Target, the alpha-amylase SusG-like C-terminal domain-containing protein from Alkalibacterium sp. 20 (possibly a single domain of it): MRKEHDILVKGSFKLTLPDDPQIFAYERELDNEKWTVIANLSDTEQARSIHNTAVQALISNYDKKEYDLADLKLKPYEAFVFRNE

Starting binder, a 116-residue nanobody numbered sequentially along its chain: EVQLVESGGGLVQAGGSLRLSCAASGSTYNVLFMGWYRQAPGKQRVVVASIDSEGGTNYSNSVKGRFTISRDNAKNTVYLQMNSLKPEDTAVYYCWLLSLNIRLYWGQGTQVTVSS

This is the structural model for those sequences.
Amino acid sequence: MRKEHDILVKGSFKLTLPDDPQIFAYERELDNEKWTVIANLSDTEQARSIHNTAVQALISNYDKKEYDLADLKLKPYEAFVFRNE
Amino acid sequence: EVQLVESGGGLVQAGGSLRLSCAASGSTYNVLFMGWYRQAPGKQRVVVASIDSEGGTNYSNSVKGRFTISRDNAKNTVYLQMNSLKPEDTAVYYCWLLSLNIRLYWGQGTQVTVSS
């Protein structure tokens, strides 16, 4: 677990939805491994179509196992992490 | 758990400056990001600025060059220096915190009113 948490803190940083007013999203890359974090910073449900794929959550504050990035629906303050392919 | 308390809001004339503070207390171990969002009357909340644990900063286009986010890790406090304020900046400003466990926390907000 500590190794996976290091990538969230240390790796190179890239904001992936920089113009989105409600969704805060970024990726970290460390040792050729890339993780993406997506967070709904608002108090309303937000819907986005980001990428044509579904992903397995490594961490979710709503305890979900899978997110469909093609039809992404995030409850207020919902956030999750997935490992990029 | 984490509590966030904002302060520093108030009434200021256009062109003026304010400095907001957000003190984090509780289990503040392993903070990934802290930041600010704001909500104008009748609008959705929008992201204003963020700062990561290494001091990297990001800003919305509407505040770039006017607002500066900073943090004091020893005090677990984040600041928002707001210069060249405009009436469009009138909003409730909320501090937010994203923890290592991907938990999101927010404060009660502080009102900023910019008069023309």

The site spanned a helical stretch of the target (His5, Leu8, Val9) and a largely hydrophobic strand surface (including Phe13, Phe24, Tyr26, Ile59 and Ala79 to Val81), with Arg28 contributing a positive charge. The binder engaged it through all three CDRs and part of its framework. All structures and effects described here came from computation, and none was measured in an experiment. Each mutant was compared with the parent, meaning the best design up to that point. Edits always refer to the binder.

The edit p.Asn101Thr replaced a CDR3 residue that grazed the target's Ile59. Predicted binding was essentially unchanged, and the parent stayed. Threonine made the same marginal contact, which suggested that either small polar residue would serve, although binder Ile102 lost its contact with target Phe80.

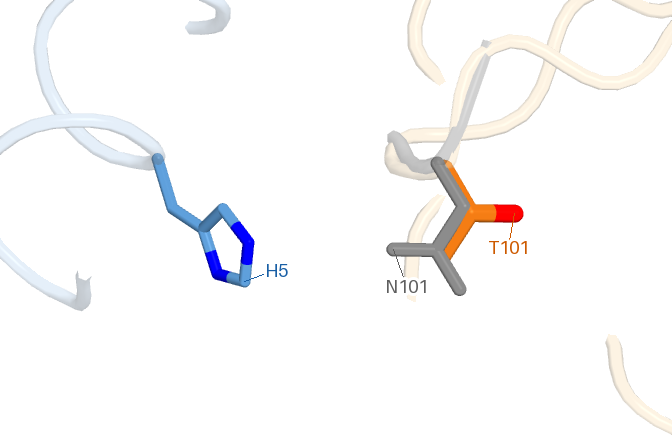
Close-up of p.Asn101Thr near target His5, with the old side chain in gray, the new one in orange and target residues in blue. Dashes in these pictures mark polar contacts in a single prediction; the text goes by what most predictions agree on, which may be fewer bonds.

In CDR2, p.Ser53Gly removed a side chain that only brushed the target's Val9. The modelled interface held level, so the edit was dropped. Glycine made no consistent target contact, and the serine had probably contributed little.

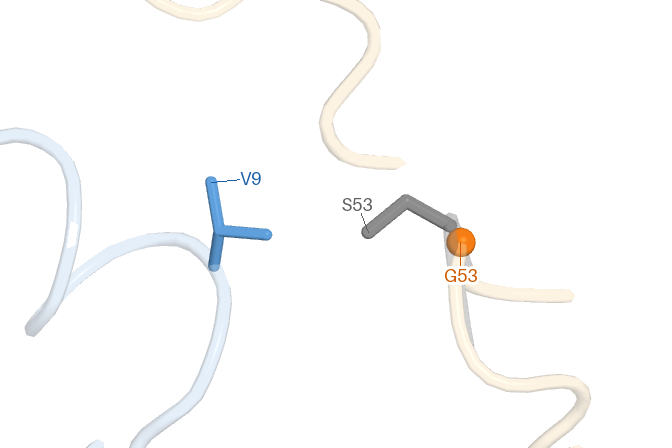
Close-up of p.Ser53Gly with target Val9.

Binder Ser50, also in CDR2, rested against the target's Phe24 before p.Ser50Arg. This mutant was about as good a predicted binder as the parent and was not kept. Arginine reached target Leu15 as well as Phe24, while binder Ile102 left target Phe80. The long side chain apparently fitted but found no partner for its charge.

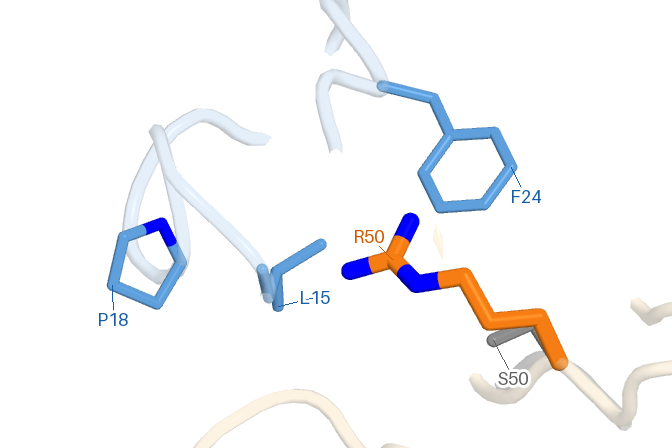
Close-up of p.Ser50Arg with target Leu15, Pro18 and Phe24.

With p.Ile102Leu, an isomer replaced the CDR3 residue lying against the target's Ile59, Ala79, Phe80 and Val81. The modelled interface was comparable, and isoleucine stayed. Leucine covered the same patch and added a backbone hydrogen bond to target Asn61. Elsewhere, the binder's own Asn61 hydrogen-bonded to target Asp19, and binder Arg45 stopped packing against target Asp43. Similar size and hydrophobicity probably made the two isomers interchangeable.

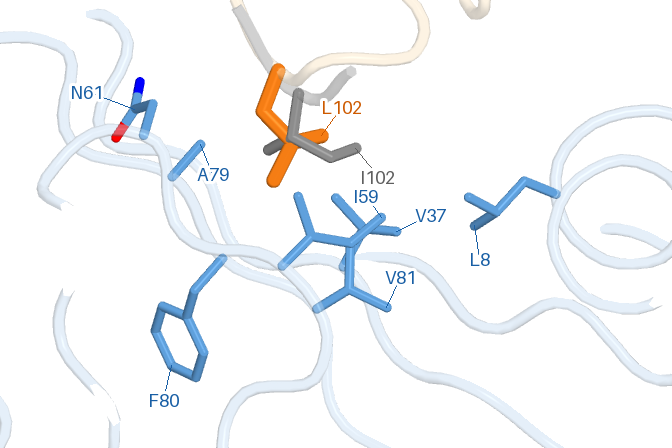
Close-up of p.Ile102Leu with target Ile59, Asn61, Ala79, Phe80 and Val81.

The CDR3 edit p.Leu98Lys changed a residue in light contact with the target's Tyr26 and Val37. The mutant was a far poorer predicted binder and was discarded. It could not be placed reliably on the target, perhaps because burying a charge beside these hydrophobic residues was costly.

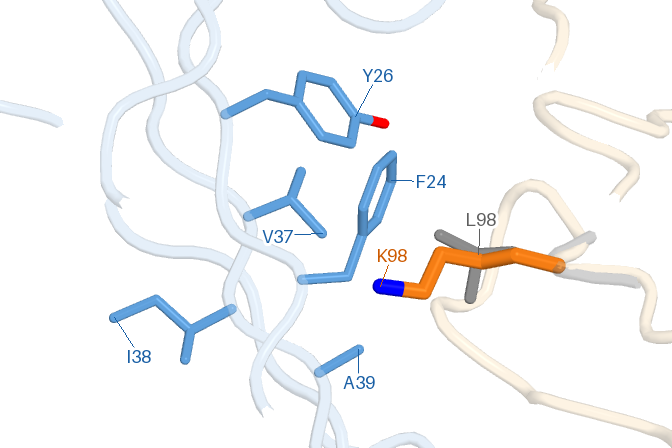
Close-up of p.Leu98Lys, laid onto the parent's pose, with target Phe24, Tyr26 and Val37.

At the same position, p.Leu98Phe put an aromatic ring where leucine had skimmed target Tyr26 and Val37. The modelled interface deteriorated, though less than with lysine, and leucine was retained. The pose was again uncertain. Hydrophobicity alone seemed insufficient, and the space may have been too tight for a ring.

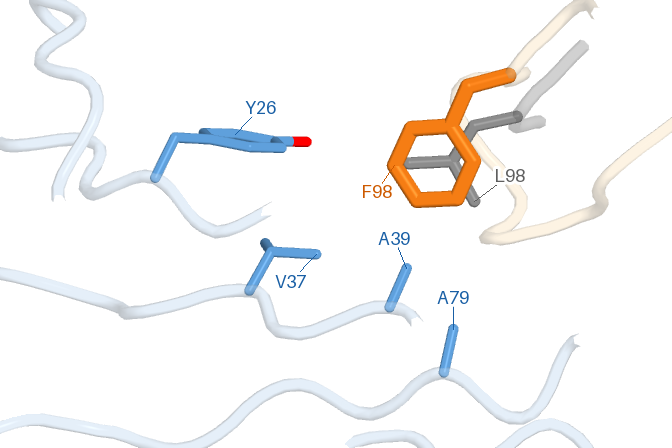
Close-up of p.Leu98Phe with target Tyr26, Val37, Ala39 and Ala79.

One mutant combined p.Asn101Phe and p.Ile102Ser, changing the residue that grazed target Ile59 and its neighbour on the Ile59, Ala79, Phe80 and Val81 patch. It was rejected as a much poorer predicted binder. No dependable pose emerged. Serine would cover little of that hydrophobic patch, but the bulky phenylalanine could also have been responsible.

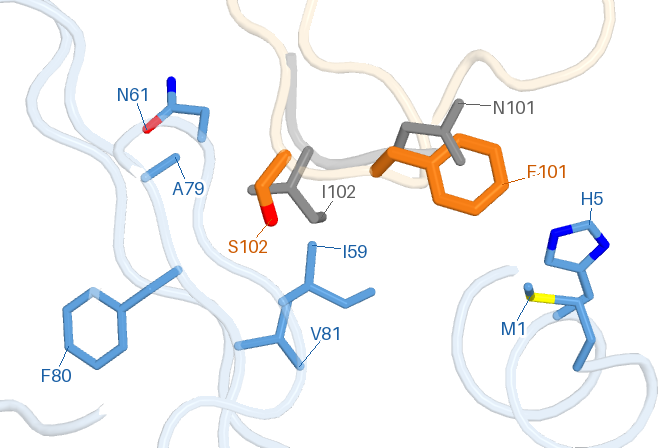
Close-up of p.Asn101Phe and p.Ile102Ser with target His5, Ile59, Ala79, Phe80 and Val81.

The edit p.Gly56Asn added a side chain at a CDR2 position with no regular target contact. The modelled interface improved, and this mutant became the parent. Asparagine settled against target Phe13, and binder Glu54 gained a salt bridge to target Arg28, while binder Ile102 lost target Phe80. Covering more of the Phe13 ring was a plausible source of the gain.

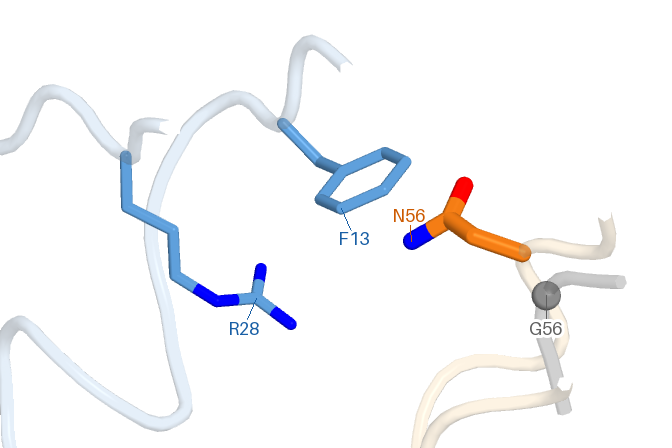
Close-up of p.Gly56Asn with target Phe13 and Arg28.

Next, p.Asn56Asp altered the contact with target Phe13, together with p.Leu104Ala in CDR3, where leucine lay against target Leu41 and Tyr77. The modelled interface deteriorated sharply, and neither edit was kept. The binder's position became uncertain. A negative charge against an aromatic ring and the loss of leucine's packing were both possible causes.

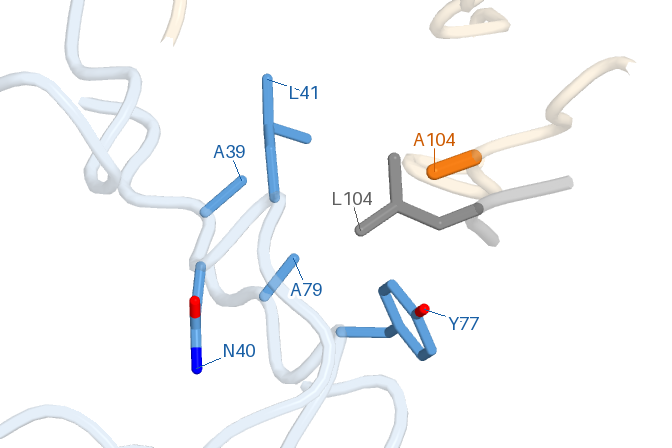
Close-up of p.Leu104Ala with target Leu41, Tyr77 and Ala79.

The pair p.Glu54Gln and p.Ile102Gly changed the CDR2 residue salt-bridged to target Arg28 and the CDR3 residue now touching target Ile59, Ala79 and Val81. A far poorer predicted binder resulted, so the parent remained. The model offered no trustworthy arrangement. Glycine would leave the hydrophobic patch bare and loosen the loop, though this mutant could not separate that from the lost charge.

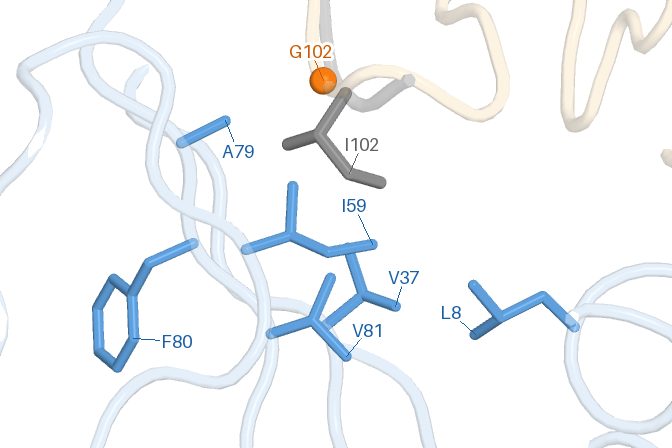
Close-up of p.Ile102Gly with target Ile59, Ala79, Phe80 and Val81.

Binder Leu100 in CDR3 leaned on the target's His5 and Leu8 before p.Leu100Ile. Predicted binding hardly moved, and the edit was not adopted. Isoleucine kept both contacts and added target Val9, so this helical surface seemed to accept either branched shape.

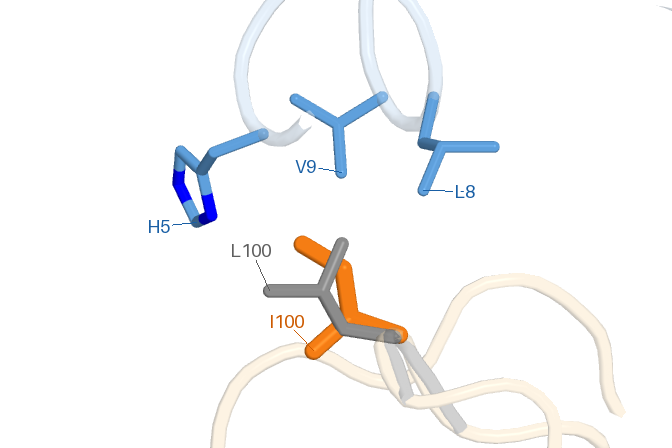
Close-up of p.Leu100Ile with target His5, Leu8 and Val9.

In CDR1, p.Phe33Leu replaced a ring nestled among the target's Phe13, Phe24 and Tyr26. The mutant was a poorer predicted binder, and phenylalanine stayed. Leucine held Phe24 and Tyr26 but missed Phe13, probably filling this aromatic cluster less completely.

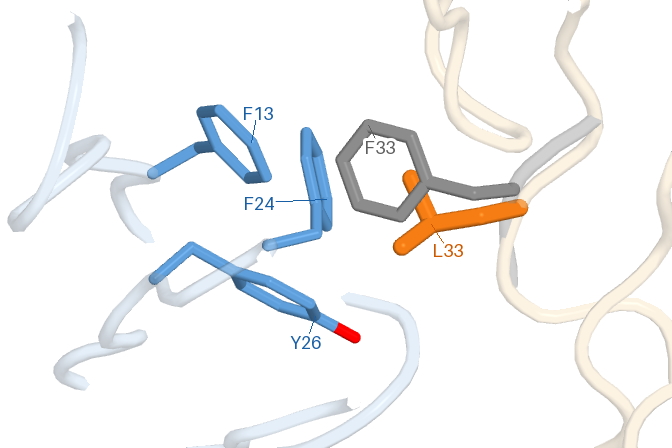
Close-up of p.Phe33Leu with target Phe13, Phe24 and Tyr26.

Another mutant joined p.Asn30Ser, at a CDR1 position without lasting target contact, to p.Ile102Tyr, on the target's Ile59, Ala79 and Val81. The modelled interface deteriorated greatly, and both edits were dropped. No reliable pose was found. Tyrosine may have been too bulky or polar for the patch, although neither edit was tested alone.

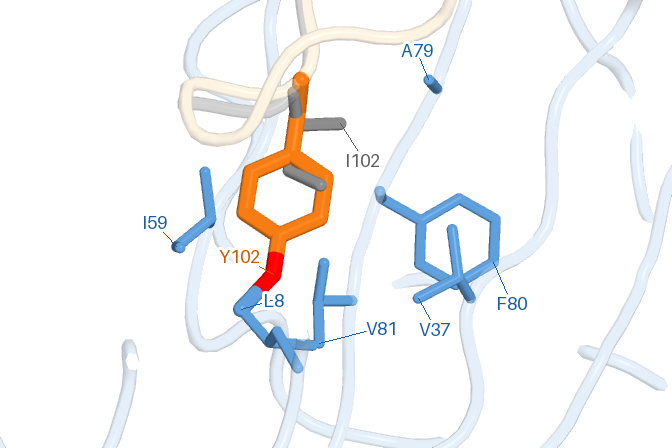
Close-up of p.Ile102Tyr with target Ile59, Ala79, Phe80 and Val81.

The edit p.Arg103Asn shortened and neutralized a CDR3 residue that just reached the target's Asn61. The mutant was an equivalent predicted binder, leaving the parent in place. The faint contact persisted, and binder Ile102 regained target Phe80. Arginine's charge appeared to matter little here.

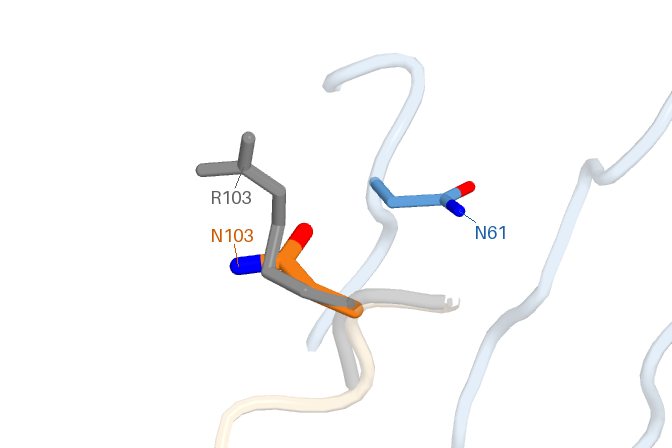
Close-up of p.Arg103Asn with target Asn61.

On its own, p.Glu54Gln neutralized the binder residue paired with target Arg28. The modelled interface was much the same, and the parent was retained. Glutamine lay against target Lys10 and hydrogen-bonded to its backbone, perhaps offsetting the lost salt bridge, while binder Ile102 again touched target Phe80. This pointed to p.Ile102Gly as the likelier cause of the earlier pair's decline.

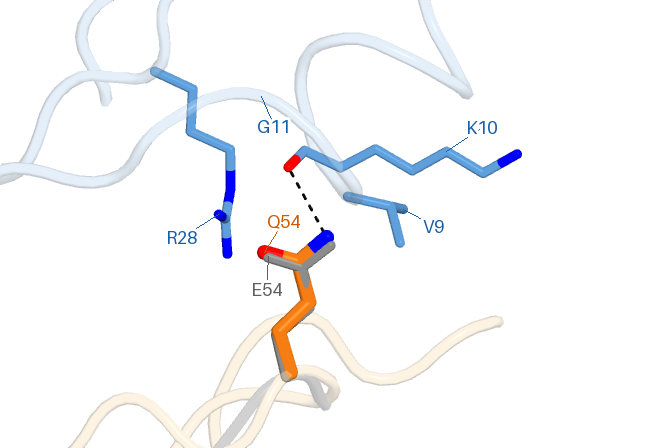
Close-up of p.Glu54Gln with target Val9, Lys10, Gly11 and Arg28.

The CDR1 edit p.Leu32Glu, at a residue resting on target Leu8 and Val9, was then combined with p.Glu54Gln, at the partner of target Arg28. The mutant was a far better predicted binder and became the parent. Glu32 packed against target Leu8 and Tyr26, hydrogen-bonded to Tyr26 and formed a salt bridge with Arg28. Gln54 hydrogen-bonded to the backbone of target Val9 and Gly11. Binder Asn58, Leu98 and Leu100 also gained packing against target Phe13, Tyr26 and Val9, respectively. Since p.Glu54Gln alone had been neutral, the gain probably came from giving Tyr26 and Arg28 a well-placed carboxylate, though Glu32 may have needed Gln54 to avoid crowding acids around Arg28.

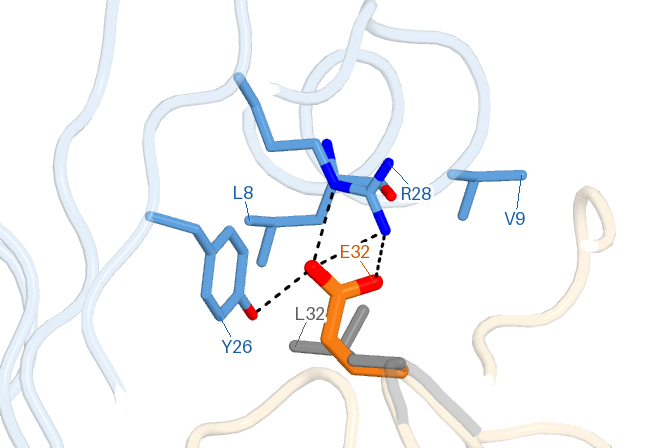
Close-up of p.Leu32Glu with target Leu8, Val9, Tyr26 and Arg28.

In p.Ile102Met, an unbranched side chain replaced the isoleucine touching target Ile59, Ala79, Phe80 and Val81. The modelled interface improved, making this mutant the parent. Methionine kept those contacts, extended to target Val37 and made a backbone hydrogen bond to target Asn61, while binder Leu98 lost its packing against target Tyr26. Leucine at position 102 had made that hydrogen bond without benefit, so methionine's flexible reach was the likelier explanation.

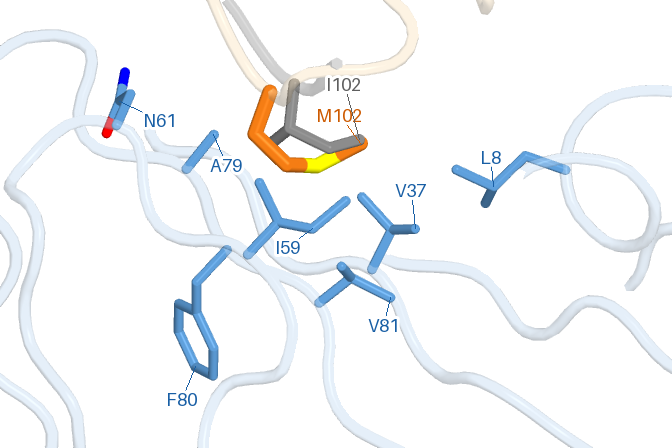
Close-up of p.Ile102Met with target Val37, Ile59, Asn61, Ala79, Phe80 and Val81.

Binder Asp52 in CDR2 formed a salt bridge with target Arg28 before p.Asp52Gln. The mutant proved a much poorer predicted binder and was set aside. Glutamine lay against target Phe13 instead. Binder Glu32 lost target Leu8, binder Gln54 lost its bond to target Gly11, and binder Asn58 left target Phe13. The short acid had probably anchored this whole region.

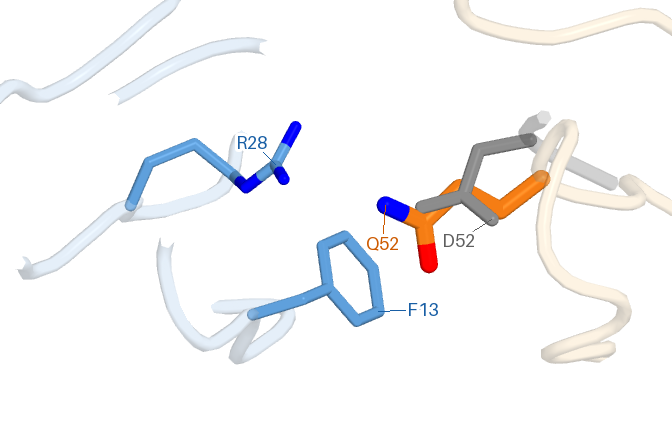
Close-up of p.Asp52Gln with target Phe13 and Arg28.

The edit p.Phe33Tyr added a hydroxyl to the ring among target Phe13, Phe24 and Tyr26. The modelled interface deteriorated severely, and phenylalanine was kept. Tyrosine touched the same residues, although binder Glu32 lost target Leu8 and binder Asn58 lost target Phe13. These contacts did not fully explain the drop, but a buried hydroxyl without a partner may have contributed.

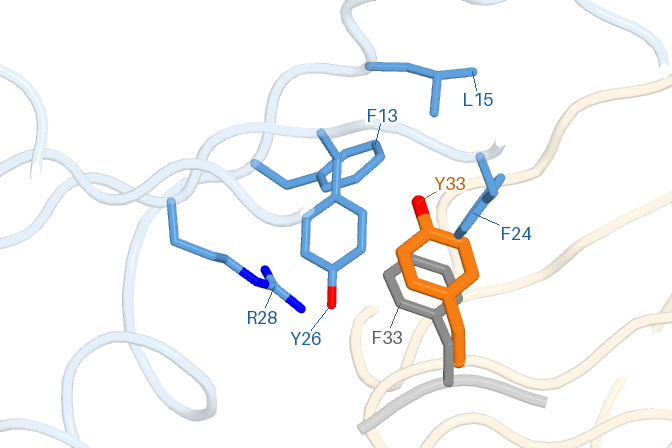
Close-up of p.Phe33Tyr with target Phe13, Leu15, Phe24, Tyr26 and Arg28.

The best design carried p.Leu32Glu, p.Glu54Gln, p.Gly56Asn and p.Ile102Met. It was a far better predicted binder than the starting nanobody, and its interface was modelled with confidence.

Final sequence: EVQLVESGGGLVQAGGSLRLSCAASGSTYNVEFMGWYRQAPGKQRVVVASIDSQGNTNYSNSVKGRFTISRDNAKNTVYLQMNSLKPEDTAVYYCWLLSLNMRLYWGQGTQVTVSS

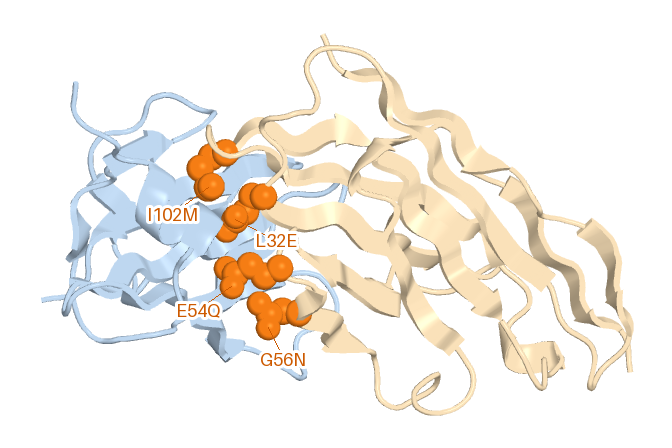
The whole final complex, with the target in pale blue, the binder in pale orange and the side chains that differ from the start as orange spheres.

Overall, the predictions favored acids at binder positions 32 and 52 facing target Arg28, with Glu32 also bonding to target Tyr26 and a neutral Gln54 bonding to the nearby target backbone. The target's aromatic cluster was best served by phenylalanine at binder position 33, with Asn56 against target Phe13. Its patch of Val37, Ile59 and Ala79 to Val81 favored a medium-sized hydrophobic residue at binder position 102, especially methionine. Leucine was preferred at binder position 98, and leucine or isoleucine suited position 100. Binder Arg45, Val46, Val47, Trp96 and Trp106 also carried the interface but were never varied, while positions 50, 53, 101 and 103 tolerated the single edits tried.

The predictions argued against lysine or phenylalanine at position 98, leucine or tyrosine at 33, and glutamine in place of Asp52. They also disfavored serine, glycine or tyrosine at 102, and Asp56 with Ala104, although that evidence came only from paired edits.